# Replacements in a nanobody against Caenorhabditis elegans profilin-1

The target is profilin-1 (pfn-1) from Caenorhabditis elegans.

Target sequence: MSGWNAYIDTMTAAAPSIKRCAIVGAADGSVWARTEADNVFKASEEELKTFVALFNDVTQVPAKGADIEGVHYVVPRTEESLIFGKKENTGFFAVKTKSAVLIAVYEGPNEVAAQVRKAVESMQTYLNNAGY

Starting nanobody, numbered sequentially along the chain: EVQLVESGGGLVQPGGSLTLSCAASGFTFDDYALAWYRQAPGKKRELVAGISSGGSTVYMDSVKGRFTISRDNAKNSVYLQMNSLRAEDTAVYYCAAPLPPPSGYGFDYWGQGTLVTVSS

Co-folded model of the target and the binder:
Amino acid sequence: MSGWNAYIDTMTAAAPSIKRCAIVGAADGSVWARTEADNVFKASEEELKTFVALFNDVTQVPAKGADIEGVHYVVPRTEESLIFGKKENTGFFAVKTKSAVLIAVYEGPNEVAAQVRKAVESMQTYLNNAGY
Amino acid sequence: EVQLVESGGGLVQPGGSLTLSCAASGFTFDDYALAWYRQAPGKKRELVAGISSGGSTVYMDSVKGRFTISRDNAKNSVYLQMNSLRAEDTAVYYCAAPLPPPSGYGFDYWGQGTLVTVSS
Repeated sequence: MSGWNAYIDTMTAAAPSIKRCAIVGAADGSVWARTEADNVFKASEEELKTFVALFNDVTQVPAKGADIEGVHYVVPRTEESLIFGKKENTGFFAVKTKSAVLIAVYEGPNEVAAQVRKAVESMQTYLNNAGY
Repeated sequence: EVQLVESGGGLVQPGGSLTLSCAASGFTFDDYALAWYRQAPGKKRELVAGISSGGSTVYMDSVKGRFTISRDNAKNSVYLQMNSLRAEDTAVYYCAAPLPPPSGYGFDYWGQGTLVTVSS
């Protein structure tokens, strides 16, 4: 699991507005890596299992919203492998790869959100091309 | 063409109530989350409340417990019930939707707004 921490560092460096992020298994939500220390990504195993299952049918997500770290977000819309949510001045972007889900929680306005989306989608592409 | 038309703003005393309405057209209303934003003079726009297509909600902390967002999909309308109004709630209120182009990052389409003034 220590090798996966480098990908956390890459995403947070690419978009400094990311406050917390994680890489979790797409099948079960198991944590492969996450931000630690002062910026601990604090989602329970049960919450992550429920969260990654949203990717089984993303068309249902805008009706329900999504919960991460005990926070409920409105999901404006989805794309085939992308879920994003909004609450106040915070949000998240989550993307699915072949084997994983990348989750980034950020603070800031819509201009910041564009940087966060680009960072997670770039990692999504990298991991997919590497077979993950 | 997409339209979002807000109404229901006005002058009200502190502690009073108002109901804002937003009539939507030109898109498949039922498929999308909707939101209310507000902008006070000299301030940035802020998300006041959001509602998913199935009815779950989020609120900014300062309005939680006082404001209620709701939707009526049969009427293509979203509402904001505002109770216990305070002077700091004075703002132009905007209805917003996450409409095309698909690469948007949130609620990118806005109505003209409706003014709410809370003054003694």

All structures and binding outcomes here are computed predictions, with no affinity measurements behind them.

1. Is the mutant combining p.Ser56Asp, p.Leu99Lys and p.Gly104Asp predicted to strengthen or weaken binding to the target? Neither; predicted binding stays as poor as that of the starting design, which remains the current lead. The replacements put an acid in the binder's CDR2 loop and opposite charges in CDR3. Neither design settles into a reliable position on the target, so there are no contacts to compare.

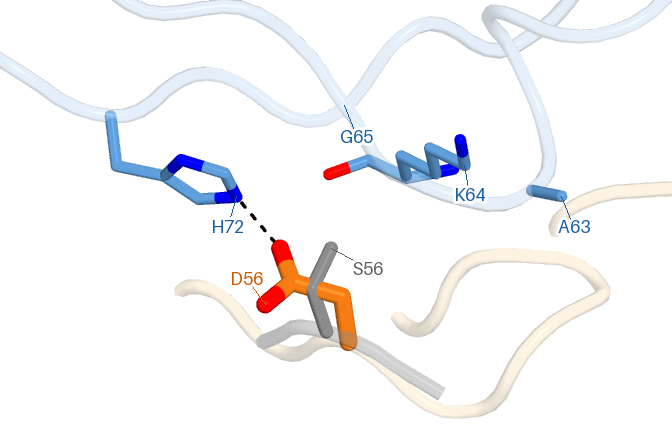
Close-up of p.Ser56Asp, with the old side chain in gray, the new one in orange, and target Ala63, Lys64, Gly65 and His72 in blue. These views use one predicted model apiece and draw its polar contacts as dashes; the text counts only contacts that most of the models share.

2. Is there any predicted binding penalty from p.Asp30Ser with p.Ser103Tyr? None, and no bonus either. CDR1 loses a negative charge and CDR3 gains a large aromatic ring. Such a ring can bury surface against a partner, but the binder's placement stays uncertain, and the starting design is kept.

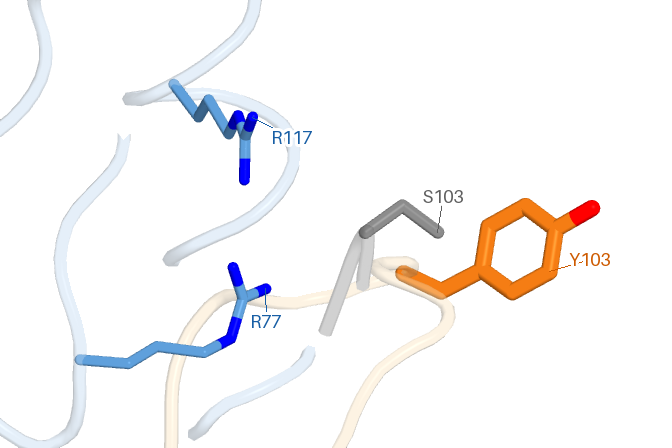
Close-up of p.Ser103Tyr with target Arg77 and Arg117.

3. How does the mutant with p.Leu99Lys and p.Ser103Tyr stack up against the current lead on predicted binding? Roughly level, with both faring poorly. Pairing a flexible, positively charged side chain with an aromatic one in CDR3 still yields no trustworthy interface, so neither replacement is carried forward.

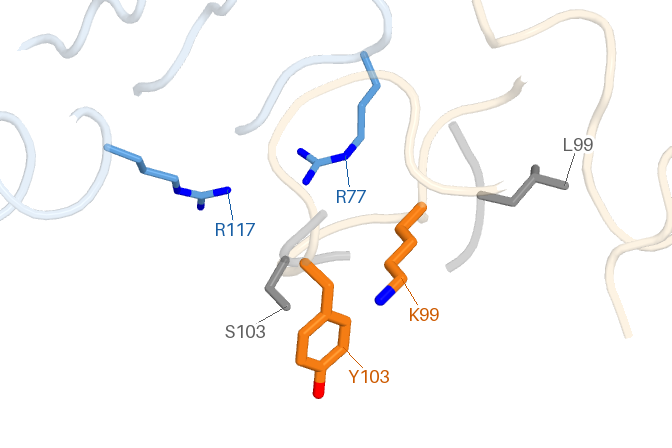
Close-up of p.Ser103Tyr and p.Leu99Lys with target Arg77 and Arg117.

4. Should I prioritize p.Pro102Glu with p.Ser103Tyr when choosing which binders to make? There is no particular reason to; predicted binding is just as poor. Exchanging proline for glutamate adds a charge and may loosen CDR3 beside the new tyrosine, but no definite binding arrangement emerges. The starting design stays.

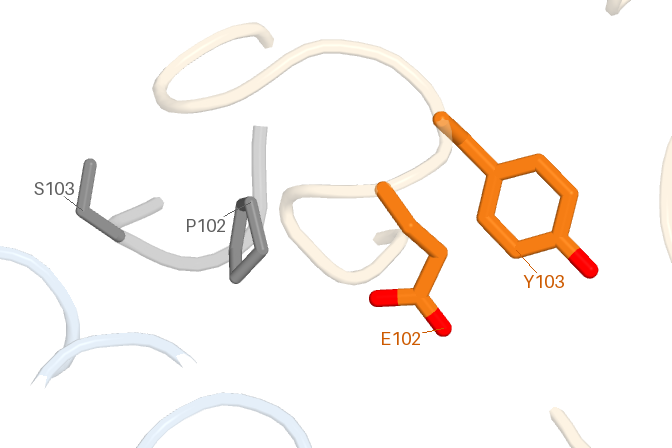
Close-up of p.Pro102Glu and p.Ser103Tyr, with the old binder laid onto the new pose and no target residue near enough to draw.

5. What do p.Ser56Asp and p.Pro100Glu do to the predicted strength of the complex? Nothing notable, and the starting design remains the current lead. CDR2 and CDR3 each gain an acid that could in principle pair with a basic target residue, but the modelled complex is too uncertain to identify any partner.

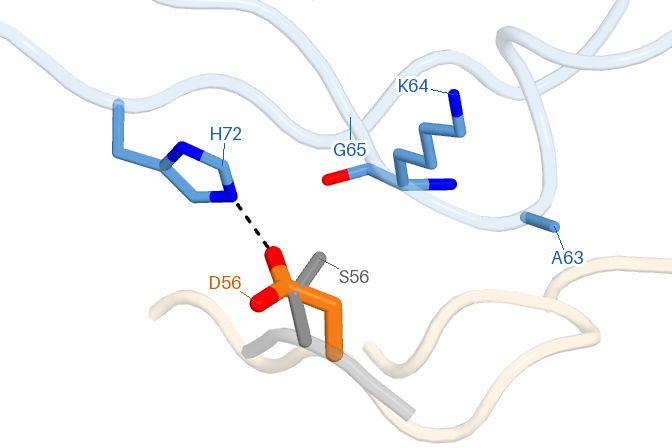
Close-up of p.Ser56Asp with target Ala63, Lys64, Gly65 and His72.

6. Is the mutant with p.Asp31Asn, p.Leu99Lys and p.Ser103Glu predicted to strengthen or weaken binding? It is predicted to strengthen it, and becomes the current lead. The binder now takes a defined position. In CDR3, Lys99 and Glu103 each form a backbone hydrogen bond with target Arg77, while Asn31 in CDR1 grazes target Pro62 and Pro76. An acid at binder position 103 plausibly suits the neighborhood of an arginine, although no salt bridge appears there. Lys99 is not enough in mutants 1 and 3, and the credit here belongs to the combination.

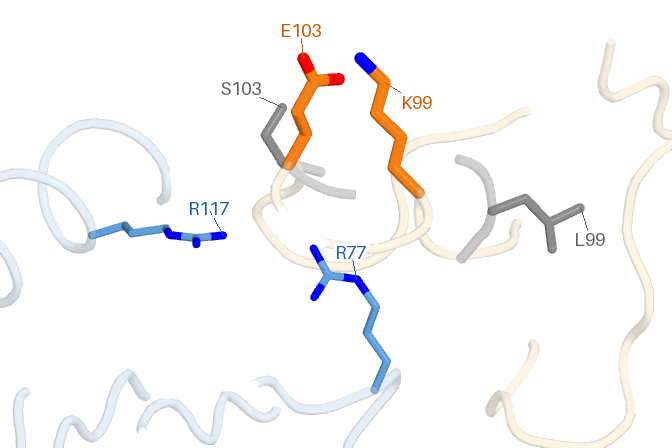
Close-up of p.Ser103Glu and p.Leu99Lys with target Arg77 and Arg117.

7. Is any binding penalty expected from p.Asn31Asp, p.Ala33Val and p.Ser56Asp? Yes, probably, so the current lead is kept. In that lead, Ala33 of CDR1 rests against target Pro76, and their backbones share a hydrogen bond. Binder Asn31 and Ser56 make only light contact, the latter with target Ala63, Lys64 and His72. The mutant can no longer be placed reliably. A branched valine may crowd the close approach to target Pro76, though the added acids cannot be ruled out.

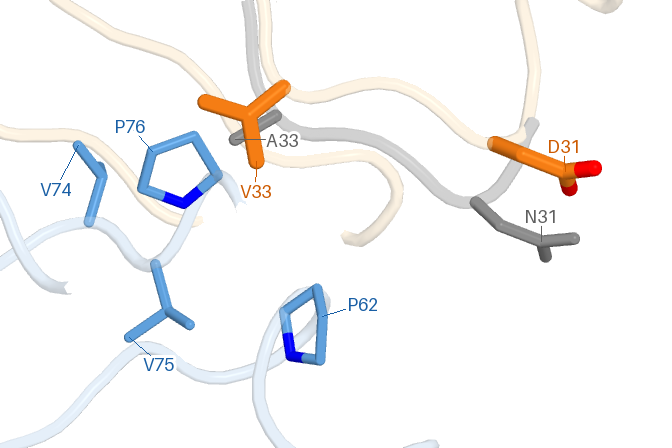
Close-up of p.Ala33Val and p.Asn31Asp with target Pro62, Val74, Val75 and Pro76.

8. How does the mutant with p.Ser56Asp, p.Met60Ala and p.Lys99Thr compare with the current lead on predicted binding? It is roughly level, and is not adopted. Binder Asp56 skims target Ala63, Lys64 and His72 just as serine does. Framework Ala60 sits more snugly against target Glu88 than methionine does, while binder Tyr105 loses its packing against target Arg117. Thr99 keeps the backbone hydrogen bond to target Arg77, suggesting that this bond does not require lysine's charge.

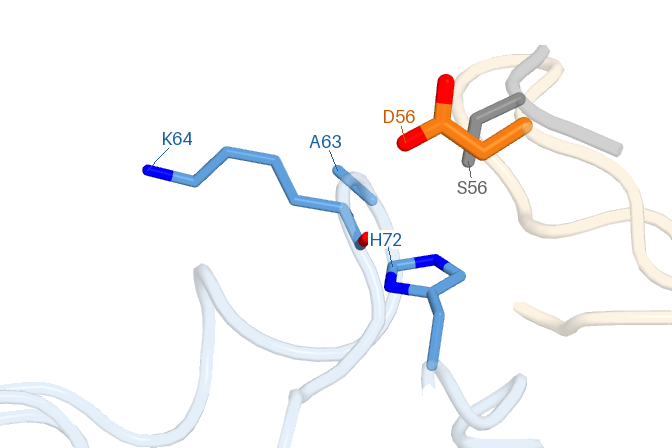
Close-up of p.Ser56Asp with target Ala63, Lys64 and His72.

9. Should I prioritize p.Ser52Gly with p.Tyr105Ile? Yes; predicted binding rises greatly, and this mutant becomes the current lead. In CDR2, Ser52 lies against target Ala63 and hydrogen bonds to its backbone, whereas Gly52 only brushes target Pro62, Ala63 and Val74. In CDR3, Ile105 keeps tyrosine's contacts with target Ala113 and Ala114, but trades target Arg117 for Phe93 and Asn110. Elsewhere, binder Leu47 meets target Lys86, and binder Ser56 settles against target Lys64 and hydrogen bonds to its backbone. Glycine may let CDR2 seat better, and isoleucine may suit the largely nonpolar patch, but their contributions are not separated.

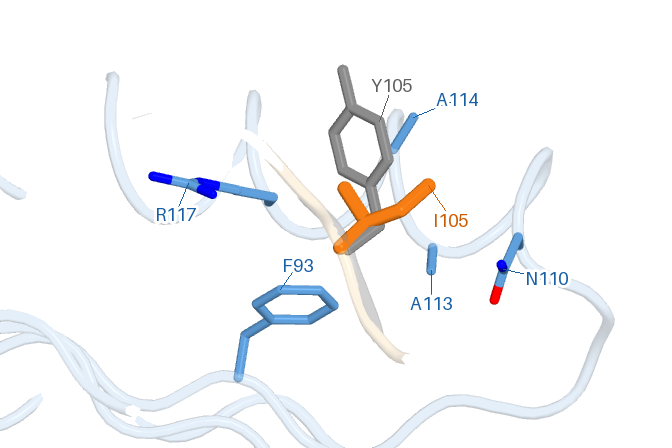
Close-up of p.Tyr105Ile with target Phe93, Asn110, Ala113, Ala114 and Arg117.

10. What do p.Gly54Glu, p.Lys99Glu and p.Pro102Ile do to the modelled strength of the complex? They weaken it sharply, and are dropped. In the current lead, all three positions make backbone hydrogen bonds: Gly54 in CDR2 with target Ala63, and Lys99 and Pro102 in CDR3 with target Arg77 and Arg117, respectively. The mutant has no dependable placement. Losing glycine's flexibility or proline's rigidity could distort the loops, and the charge reversal at binder position 99 could also contribute.

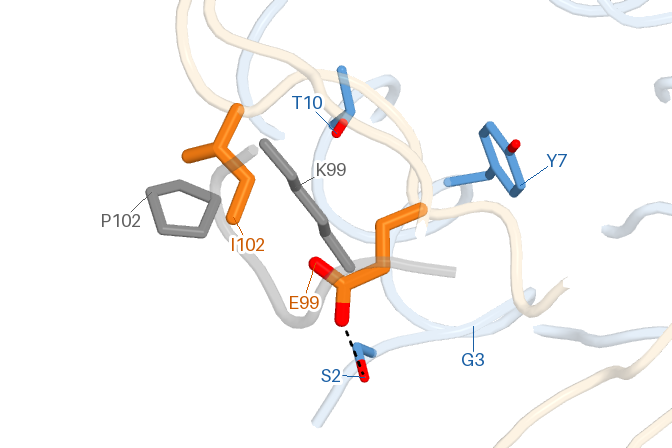
Close-up of p.Lys99Glu and p.Pro102Ile, with the old binder laid onto the new pose and target Ser2, Gly3, Tyr7 and Thr10 drawn.

11. Is the mutant with p.Gly52Ser, p.Lys99Ser and p.Ile105Tyr predicted to strengthen or weaken binding? It is predicted to weaken it greatly, so the current lead stands. Binder Ser52 regains its hydrogen bond to the backbone of target Ala63, and Ser99 preserves the backbone bond to target Arg77. Binder Tyr105 returns to target Arg117 at the expense of Phe93 and Asn110. However, binder Ser56 no longer nestles against target Lys64, and framework Asp61 loses its salt bridge to target Lys87. Serine at position 52 may hold CDR2 in a less favorable position despite its hydrogen bond, though no replacement is tested alone.

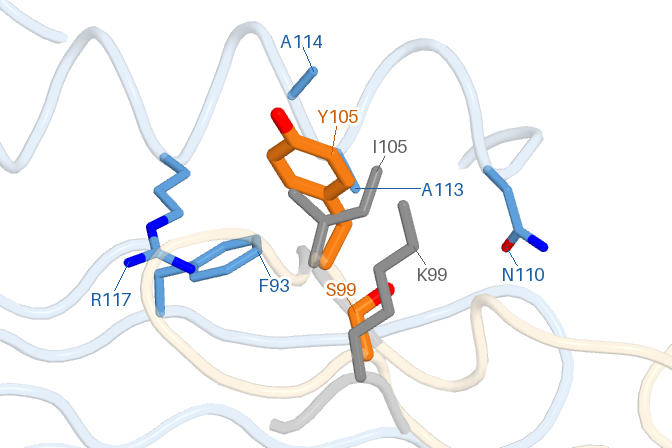
Close-up of p.Ile105Tyr and p.Lys99Ser with target Phe93, Asn110, Ala113, Ala114 and Arg117.

12. Is there any predicted binding penalty from p.Asn31Asp, p.Ser56Asp, p.Pro100Glu, p.Ile105Tyr and p.Tyr109Ser? None; they bring a large predicted bonus, and all five pass into the current lead. In CDR2, Asp56 gives up serine's hydrogen bond to the backbone of target Lys64 but stays against that residue, adding packing and a hydrogen bond with target His72. A carboxylate plausibly suits this lysine and histidine pair, although it brings no evident gain in mutants 1, 5, 7 and 8, which all lack Gly52. Binder Ser53 also gains packing against target Pro62, which Asp31 still grazes while losing touch with target Pro76. In CDR3, Glu100 only skims target Arg77, as proline does, and position 109 has no lasting contact before or after. Tyr105 again exchanges target Phe93 and Asn110 for Arg117, so isoleucine is not essential there. No single replacement can claim the gain.

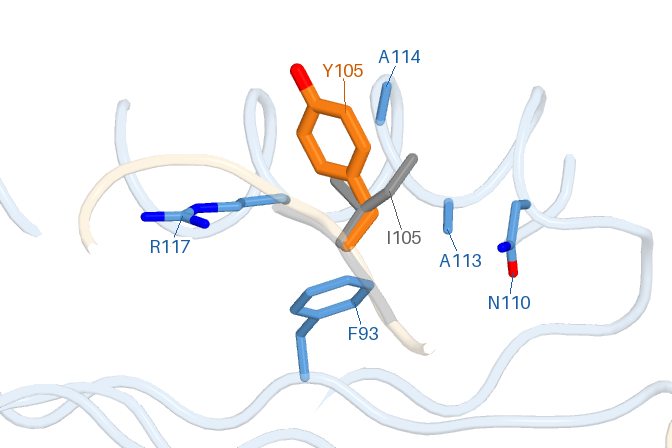
Close-up of p.Ile105Tyr with target Phe93, Asn110, Ala113, Ala114 and Arg117.

13. How does the p.Asp31Val mutant stack up against the current lead on predicted binding? Far behind it, so Asp31 stays. Either side chain at this CDR1 position makes only glancing contact with target Pro62, which does not explain the drop. Farther off, binder Ser53 loses its packing against target Pro62 and its hydrogen bond to the backbone of target Ala63, and binder Leu47 parts from target Lys86. New contacts fail to compensate: binder Val58 meets target Lys87, binder Tyr105 meets target Phe93, and binder Glu100 forms a salt bridge with target Arg77. A branched, nonpolar residue at the rim may shift how the whole binder sits.

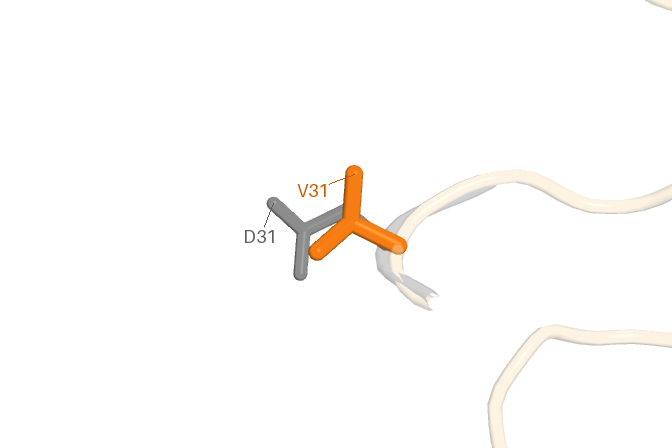
Close-up of p.Asp31Val, with no target residue near enough to draw.

14. Should I prioritize p.Gly55Asp with p.Val58Ile when choosing which binders to make? There is no particular reason to; predicted binding is about the same, and the current lead is retained. In CDR2, Asp55 only brushes target Ala63, as glycine does. The larger Ile58 keeps valine's contact with target Val74 but exchanges target His72 and Tyr73 for Lys87. Binder Tyr105 gains target Phe93 and Asn110 and loses Arg117. Binder Leu47 leaves target Lys86, while target Lys87 loses its salt bridge with binder Asp61 and lies near the binder's own positively charged Lys64. These gains and losses may roughly cancel.

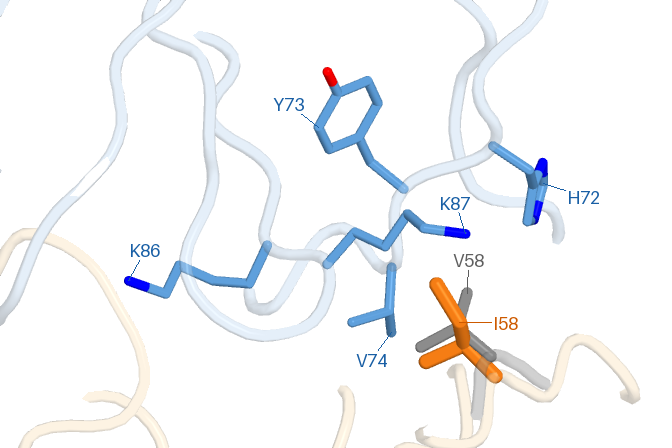
Close-up of p.Val58Ile with target His72, Tyr73, Val74, Lys86 and Lys87.

The best design overall is mutant 12, which has a confidently modelled interface and is predicted to bind far better than the start. Its net replacements are p.Ser52Gly, p.Ser56Asp, p.Leu99Lys, p.Pro100Glu, p.Ser103Glu and p.Tyr109Ser.

Final sequence: EVQLVESGGGLVQPGGSLTLSCAASGFTFDDYALAWYRQAPGKKRELVAGIGSGGDTVYMDSVKGRFTISRDNAKNSVYLQMNSLRAEDTAVYYCAAPKEPPEGYGFDSWGQGTLVTVSS

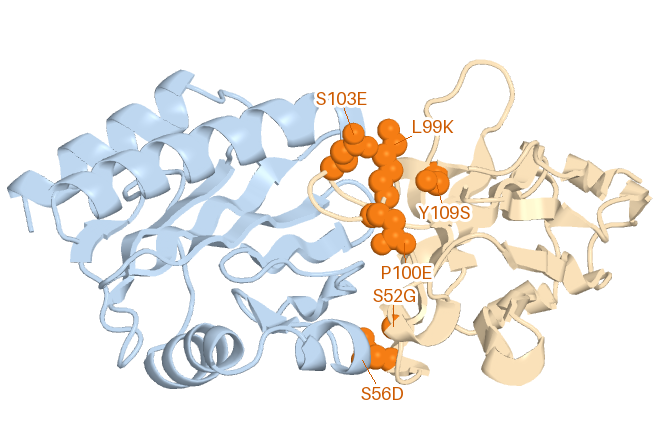
The whole final complex, with the target in pale blue, the binder in pale orange, and side chains that differ from the start as orange spheres.

The predictions favor a binder whose loops lie close enough to this target to form backbone hydrogen bonds. In CDR3, Lys99 and Glu103 bond to target Arg77, Pro102 and Gly104 to target Arg117, and Phe107 to target Asn110. Position 99 keeps its bond with threonine or serine too, so loop shape may matter more there than positive charge. Bulky side chains supply the packing: tyrosine or isoleucine at binder position 105 covers target Ala113 and Ala114, and binder Phe107 lies against target Val74, Pro76 and Lys86.

In CDR1, the predictions favor a small Ala33 against target Pro76 and a polar residue at position 31. In CDR2, they favor Gly52 together with Ser53 against target Pro62 and Ala63, Asp56 beside target Lys64 and His72, and valine or isoleucine at position 58 over target Val74. The framework contributes nonpolar Leu47 and Met60 and acidic Asp61 along target Lys86 to Glu88.

The clearest thing to avoid is valine at binder position 31. The predictions also disfavor the combinations that bring in Val33, restore Ser52, or replace Gly54, Lys99 and Pro102 together, with some doubt in the Val33 case. An added hydrogen bond or salt bridge does not guarantee better predicted binding when contacts elsewhere are lost.